Engineer: The target is a PASTA domain-containing protein from Bacillota: MISVLGFELKKAVDMLEKCGFTVNCVEYSSRKGVKGNEKRVIRQSFINEDQSRIELVYSLFKTDVDYKAD

The starting antibody Fv, with heavy (H:) and light (L:) chains each numbered sequentially, is: VH: EVQLVESGGGLVQPGGSLRLSCEASEIPISRQVLNWVRQAPGKGLEWVSIILGKNFTLYADSVKGRFTISRDNSKNTMYLQMNSLRAEDTAVYYCARQGLKPVIAFWGQGTLVTVSS VL: QSVLTQPPSVSAAPGQKVTISCSGSSSELGFAEFSWYQQLPGTAPKLLIYDNDERPSGIPDRFSGSKSGTSATLGITGLQTGDEADYYCGTDVGPFEGTVFGGGTKLTVL

Folding the sequences together gives this model.
């Protein structure tokens, strides 16, 4: 399987569309306490039996700059 | 109950060619994510190739330039064209299909390829 | 380039419990979803666990899976002689890599 888990959402969509898939994107709604700028794919599945349509679930992540990790 | 049936295995000399077939039943394969996975005698599983989407293909480094995956939708059959065969290509070759999740879910029974002089 | 490391063999008596580890070497596996395959002697592999901990229909609940970081674990309770098989973990690492399989673990039921 081609995996885009953990990828930035726009890049993931571009890669999958170049392979000929139709891509649907859904935000994960259960986030707690932290809002980031970066959308990253956390789940990937086919919507239909002919495997022409992919759903990507993404969440918002802070970048390394946002966290000021030391 | 989808079935995958491999055929075309056999004995071939090094440097030779062989084409494997995988016929699918009950589901059109035109957009299905389909894999070849091989297993050398007494060894583990090794991914070989994938075809997906509108015939996007990938290959393991060990077979790039020698093997070609394809499909013929009118025959509902996937192929693996194997050229420049080597002794290390000796294995049972499985065709396999992904389900709705990105995981290899359905396996054929395999076809044996033996590369030997 | 990612490698999944499994012990070459494990063994236990009927009725006992075993675990089989699958250790990933790449930090990219933090997002990965692991699968497990059972291969009975002389047969094709069969999907046993997907999405780290989900069982396909027909797989009994004495088979379980889990993930911690970049590593996965298969658990088997109530061992039966029919569980004697090779077990493989697998995962997809990225968009230009296929499935990576672990080296396999032979389970012996003594």
């Amino acid at each position: 399987m081609i995996s885009v888990l953990g990828f930035e959402l726009k890049k993931a969509v571009d890669m999958l569309e170049k392979c000929g898939f139709t891509v649907n994107c859904v935000e994960y709604s259960s986030r707690k306490g932290v809002k980031g700028n970066e959308k990253r794919v956390i789940r990937q599945s086919f919507i239909n039996e002919d495997q022409s349509r992919i759903e990507l679930v993404y969440s918002l992540f802070k970048t390394d700059v946002d966290y000021k990790a030391d | 109950e989808v079935q995958l049936v491999e055929s075309g295995g056999g004995l071939v000399q090094p440097g030779g060619s062989l084409r494997l077939s995988c016929e699918a039943s009950e589901i059109p394969i035109s957009r299905q994510v389909l894999n070849w996975v091989r297993q050398a005698p007494g060894k583990g599983l090794e991914w070989v190739s994938i075809i997906l989407g509108k015939n996007f293909t990938l290959y393991a480094d060990s077979v790039k330039g020698r093997f070609t995956i394809s499909r013929d939708n009118s025959k509902n059959t996937m192929y693996l064209q194997m050229n420049s065969l080597r002794a290390e290509d000796t294995a049972v070759y499985y065709c396999a299909r992904q389900g709705l999740k990105p995981v290899i879910a359905f396996w054929g029974q395999g076809t044996l390829v033996t590369v030997s002089s | 380039q990612s490698v999944l490391t499994q012990p070459p063999s494990v063994s236990a008596a009927p009725g006992q419990k075993v675990t089989i580890s699958c250790s990933g070497s790449s930090s990219e596996l933090g997002f990965a979803e692991f699968s497990w395959y059972q291969q009975l002697p002389g047969t094709a592999p069969k999907l046993l666990i997907y999405d780290n901990d989900e069982r396909p229909s027909g797989i009994p609940d004495r088979f379980s899976g889990s993930k911690s970081g970049t590593s996965a674990t298969l658990g088997i309770t109530g061992l039966q002689t029919g569980d004697e098989a090779d077990y493989y973990c697998g995962t997809d690492v990225g968009p230009f890599e296929g499935t990576v399989f672990g080296g396999g673990t032979k389970l012996t039921v003594l």

Analyst: All structures and binding effects here are computed predictions, not measurements.

Engineer: The first round is L:V93I, in CDR-L3. What happens?

Analyst: Predicted binding is essentially unchanged. Neither valine nor the larger isoleucine keeps a contact with the target, so the starting design remains the baseline.

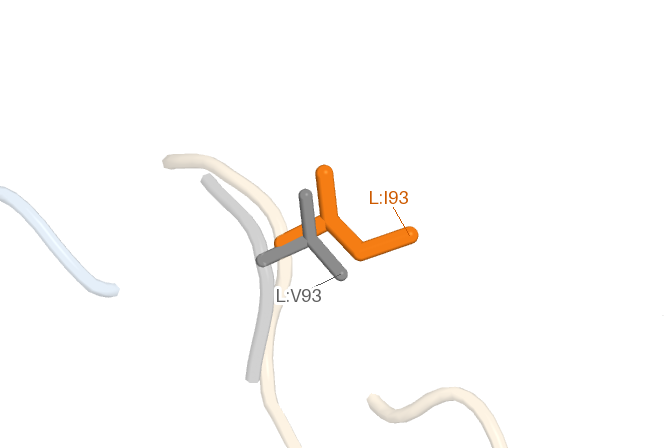
L:V93I is shown with the old side chain gray and the new one orange; target residues, otherwise blue, are too distant to appear. Each close-up shows one of several predicted models, with close polar atoms joined by dashes; the discussion ignores those that don't recur across predictions.

Engineer: What about H:R31Y/L52V, in CDR-H1 and CDR-H2?

Analyst: It is predicted to bind far worse. In the baseline, H:Arg31 hydrogen-bonds to the backbone of target Gly20 and rests against Ser52, while H:Leu52 covers the target's hydrophobic Ile2, Cys19 and Phe21. The variant cannot be placed reliably, so its contacts are unknown and neither substitution can be singled out.

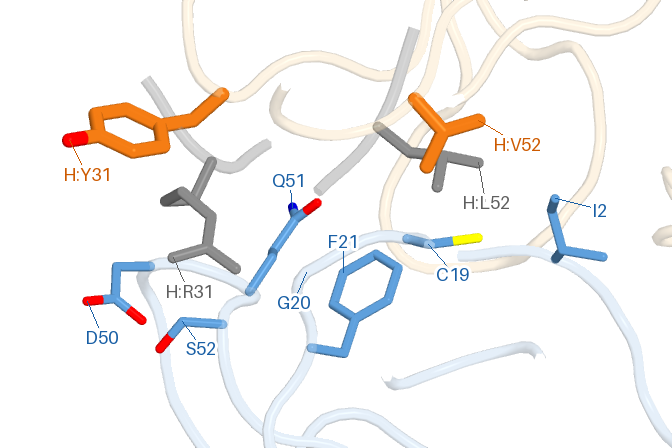
H:R31Y/L52V is shown with target Ile2, Cys19, Gly20, Phe21 and Asp50 through Ser52.

Engineer: How does H:F56L fare in CDR-H2?

Analyst: It is expected to reduce affinity. H:Phe56 lies against target Ile2 and Cys19. Leucine is also hydrophobic but may lack the ring's reach and flat surface, although no dependable pose emerges to confirm that.

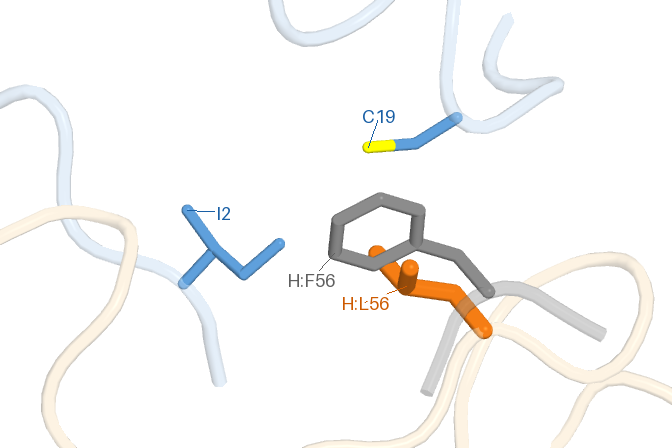
H:F56L is shown beside target Ile2 and Cys19.

Engineer: And H:L52Y/G53Y/F56H, all in that loop?

Analyst: That is far inferior by the score. H:Gly53 only grazes target Cys19 and Phe21, on the patch shared with H:Leu52 and H:Phe56. Two new tyrosines could crowd this area, and histidine makes it more polar, but the variant's placement is too uncertain to tell.

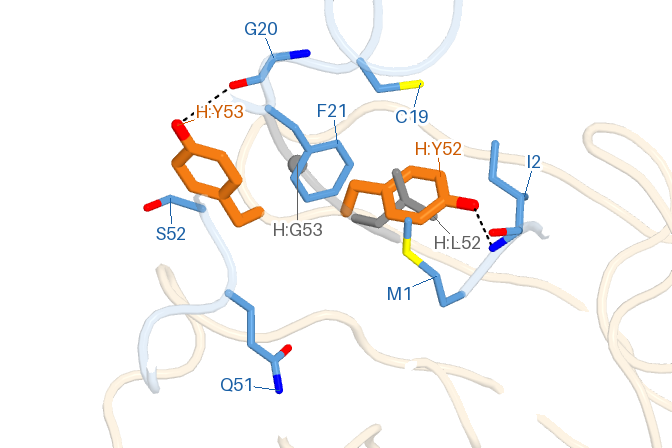
H:L52Y/G53Y is shown among target residues including Met1, Ile2, Cys19 and Phe21.

Engineer: What does H:Q32D do in CDR-H1?

Analyst: The variant is predicted to bind worse. H:Gln32 hydrogen-bonds to the backbone of target Glu49 and leans on Gln51. Aspartate is shorter and brings negative charge toward the target's acidic Glu49 and Asp50. That is a plausible cause, though there is no reliable model of the new complex.

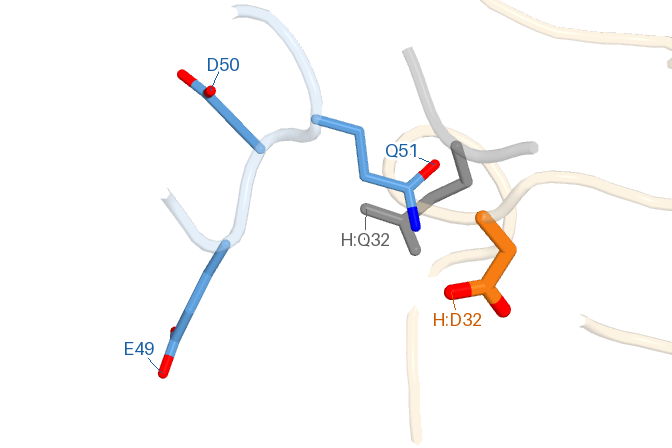
H:Q32D is shown with target Glu49, Asp50 and Gln51.

Engineer: What comes of H:V33T/L100Y with L:F96Y?

Analyst: The combination is expected to enhance affinity and becomes the baseline. In CDR-H3, H:Tyr100 keeps leucine's backbone hydrogen bond and packing with target Phe46, and its longer side chain also reaches Asn48 and Glu49. L:Tyr96 in CDR-L3 settles against target Met15, which phenylalanine only brushes. H:Thr33 preserves valine's contacts with target Phe46 and Gln51, and H:Gln32 gains a hydrogen bond to that same Gln51. Broader coverage by the tyrosines may explain the gain, but no substitution is isolated.

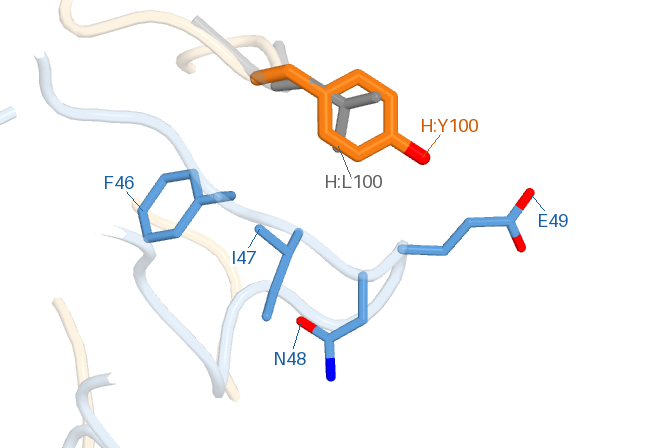
H:L100Y is shown along target Phe46, Ile47, Asn48 and Glu49.

Engineer: From that baseline, what about H:K54Y/Y100A?

Analyst: A large reduction in affinity is expected. H:Ala100 retains the backbone bond to target Phe46 but loses the ring's packing. In CDR-H2, H:Tyr54 touches target Gly20 and Ser52 but lacks lysine's backbone bond to Cys19. L:Tyr96 also comes away from target Met15. Either substitution could be costly.

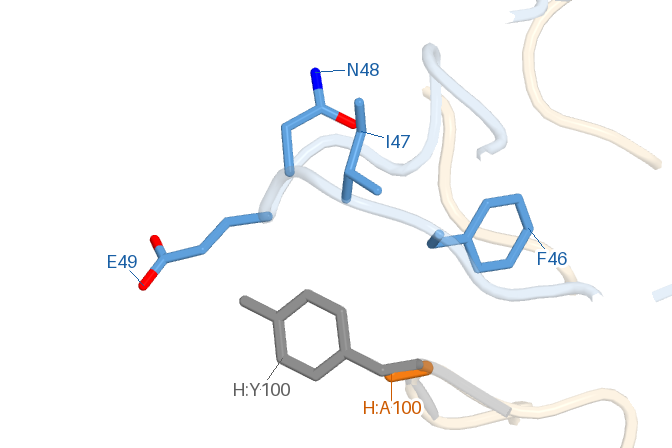
H:Y100A is shown with target Phe46 through Glu49.

Engineer: How does H:L52V with L:Y96A compare?

Analyst: It is inferior by the score. H:Val52 keeps target Ile2 and Phe21 and trades Cys19 for Met1, while L:Ala96 no longer reaches target Met15. CDR-H1 changes too: H:Thr33 gains a bond to the target's Met1 backbone but loses Phe46 and Gln51, and H:Gln32 loses its bond to target Glu49. Trimming these side chains may alter how the whole antibody sits.

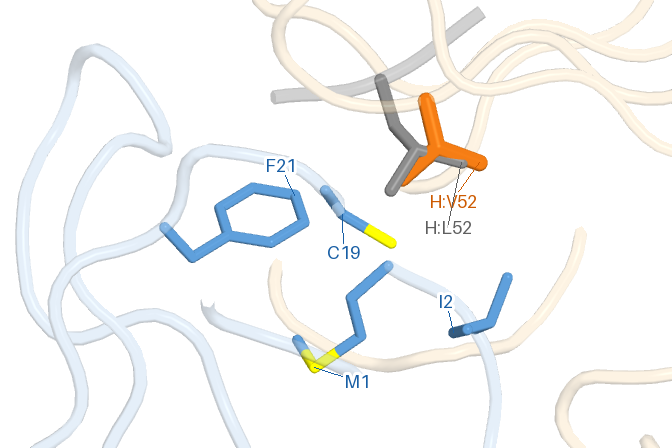
H:L52V is shown with target Met1, Ile2, Cys19 and Phe21.

Engineer: What is the effect of L:E33F, in CDR-L1?

Analyst: It is predicted to bind better and is carried forward. Glutamate contacts target Leu5, whereas phenylalanine contacts both Leu5 and Arg43. An aromatic face probably suits leucine better than a carboxylate does, and it can also lie against arginine. Elsewhere, L:Gly94 gains a backbone bond with target Ser3 and H:Tyr100 reaches target Ile47, while some packing is lost, including H:Leu52 against target Cys19.

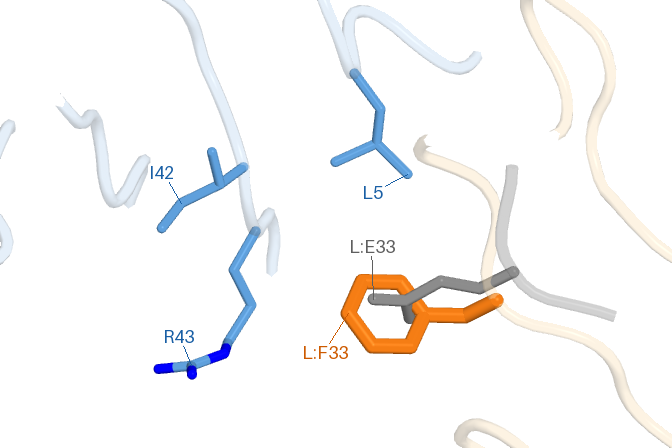
L:E33F is shown with target Leu5, Ile42 and Arg43.

Engineer: This round is H:R31I/Q98F. How does it do?

Analyst: By the score it is far inferior. H:Ile31 touches target Asp50 in place of arginine's bond to Gly20 and contact with Ser52. In CDR-H3, H:Phe98 lies against target Met1 and Phe46 but cannot make glutamine's side-chain bond to the Met1 backbone. H:Gln32 also loses contacts with target Asp50 and Gln51. The new hydrophobic contacts apparently do not repay the lost hydrogen bonds.

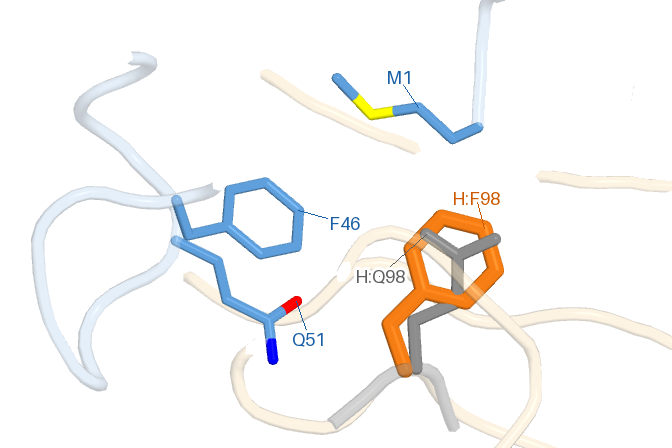
H:Q98F is shown with target Met1, Phe46 and Gln51.

Engineer: And H:I50L/G53D with L:Y96F?

Analyst: It is predicted to bind much worse, and its position on the target is unresolved. In the baseline, H:Ile50 of CDR-H2 contacts target Met1, and L:Tyr96 contacts target Met15. Aspartate at H:53 would put a charge beside target Cys19 and Phe21, which seems unfavorable, but the altered branching at H:50 or the missing hydroxyl at L:96 may also matter.

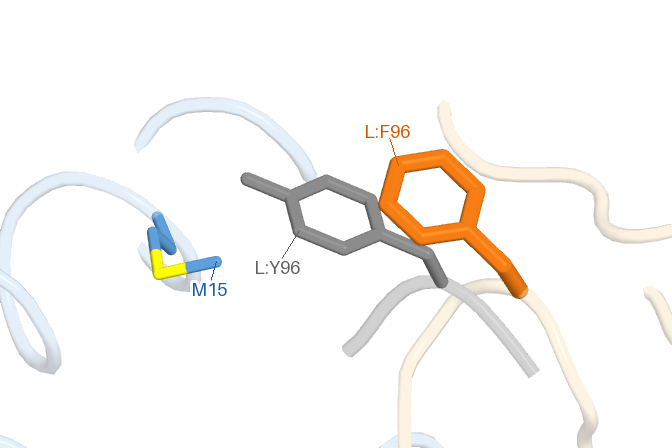
L:Y96F is shown near target Met15, with the variant laid onto the baseline's pose.

Engineer: What about L:A32G/Y96M/E97D?

Analyst: That set is expected to reduce affinity. L:Met96 still contacts target Met15 and adds Ile2. With either residue, L:32 only skims target Leu5 and L:97 has no lasting contact, so the local contacts do not explain the decline. It may be indirect, since L:Gly94, L:Pro95 and H:Gln32 lose contacts with target Ser3, Phe7 and Asp50, respectively.

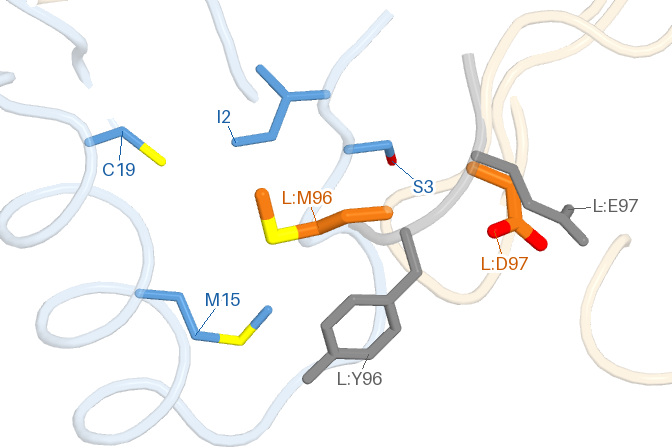
L:Y96M/E97D is shown with target Ile2, Ser3, Met15 and Cys19.

Engineer: How does H:Q32H/I50M turn out?

Analyst: It is predicted to bind far worse. In this baseline, H:Gln32 hydrogen-bonds to target Gln51 and the backbones of Glu49 and Asp50. Histidine stays against that loop but keeps only the Glu49 bond. H:Met50 makes only glancing contact with target Met1, where isoleucine packs, and L:Asp92 loses its bond to that residue's backbone. Both sites appear to loosen.

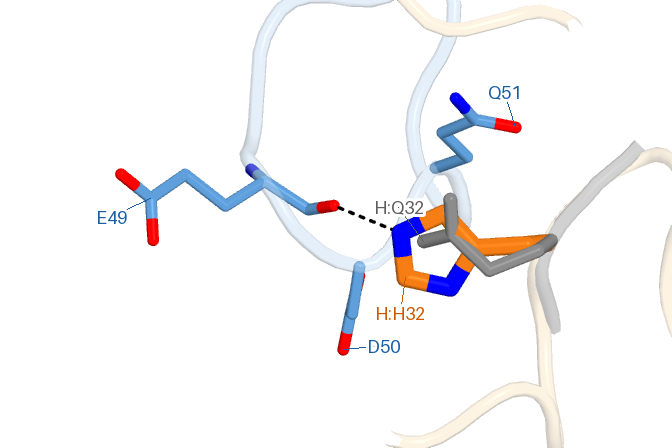
H:Q32H is shown beside target Glu49, Asp50 and Gln51.

Engineer: What happens with H:L52I/G99N and L:F33L?

Analyst: Together they are expected to reduce affinity sharply. H:Ile52 keeps target Ile2 and Phe21, and L:Leu33 keeps target Leu5 and Arg43. The clearest change is in CDR-H3, where H:Asn99 loses glycine's backbone bond to target Gln51 and neighboring H:Tyr100 loses target Ile47. Glycine may allow a close approach that a side chain prevents, though this round does not isolate it.

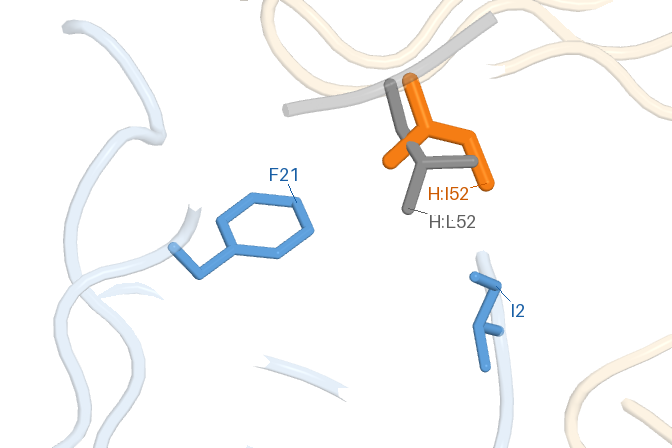
H:L52I is shown with target Ile2 and Phe21.

Engineer: And H:F56Y/V103G?

Analyst: It is superior by the score and becomes the baseline. H:Tyr56 contacts target Cys19 as phenylalanine does, and H:103 in CDR-H3 has no stable target contact before or after, so neither site explains the gain directly. Elsewhere, L:Asp51 in CDR-L2 forms a salt bridge with target Arg43, and H:Leu52 regains target Cys19. These may outweigh H:Pro102 leaving target Met1 and the positive H:Lys101 approaching target Arg43.

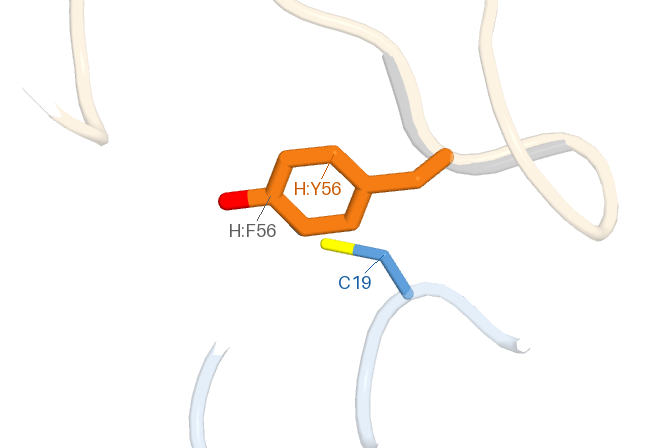
H:F56Y is shown beside target Cys19.

Engineer: Which design is best overall?

Analyst: The one carrying H:V33T/F56Y/L100Y/V103G and L:E33F/F96Y. It is predicted to bind far better than the start, with a confidently modeled interface. Its sequence is: VH: EVQLVESGGGLVQPGGSLRLSCEASEIPISRQTLNWVRQAPGKGLEWVSIILGKNYTLYADSVKGRFTISRDNSKNTMYLQMNSLRAEDTAVYYCARQGYKPGIAFWGQGTLVTVSS VL: QSVLTQPPSVSAAPGQKVTISCSGSSSELGFAFFSWYQQLPGTAPKLLIYDNDERPSGIPDRFSGSKSGTSATLGITGLQTGDEADYYCGTDVGPYEGTVFGGGTKLTVL

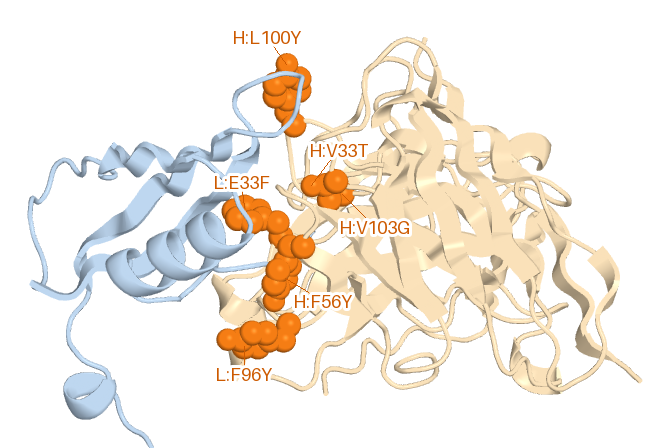
The final complex is shown with the target pale blue, the antibody pale orange and the side chains that differ from the start as orange spheres.

Engineer: What does this target want from a binder?

Analyst: The predictions favor aromatic side chains on several target surfaces: L:Phe33 against Leu5 and Arg43, H:Tyr100 along Phe46 to Glu49, L:Tyr96 on Met15 and H:Tyr56 on Cys19. Only the first has its benefit shown by a lone substitution. They also favor keeping aliphatic H:Ile50 on target Met1 and H:Leu52 on target Ile2, Cys19 and Phe21.

The preferred polar contacts largely engage the target's backbone: H:Arg31 to Gly20, H:Gln32 to Glu49 and Asp50, and H:Gln98 and L:Asp92 to Met1. The antibody's own backbone adds bonds at H:Thr33, H:Lys54, H:Gly99, H:Tyr100 and L:Gly94, and acidic L:Asp51 pairs with target Arg43.

The predictions disfavor aspartate at H:32 and leucine at H:56. With less certainty, because the substitutions come in groups, they also argue against adding side chains at H:Gly53 or H:Gly99, shrinking H:Leu52, H:Tyr100 or L:Tyr96, and trading hydrogen-bonding side chains for hydrophobic ones.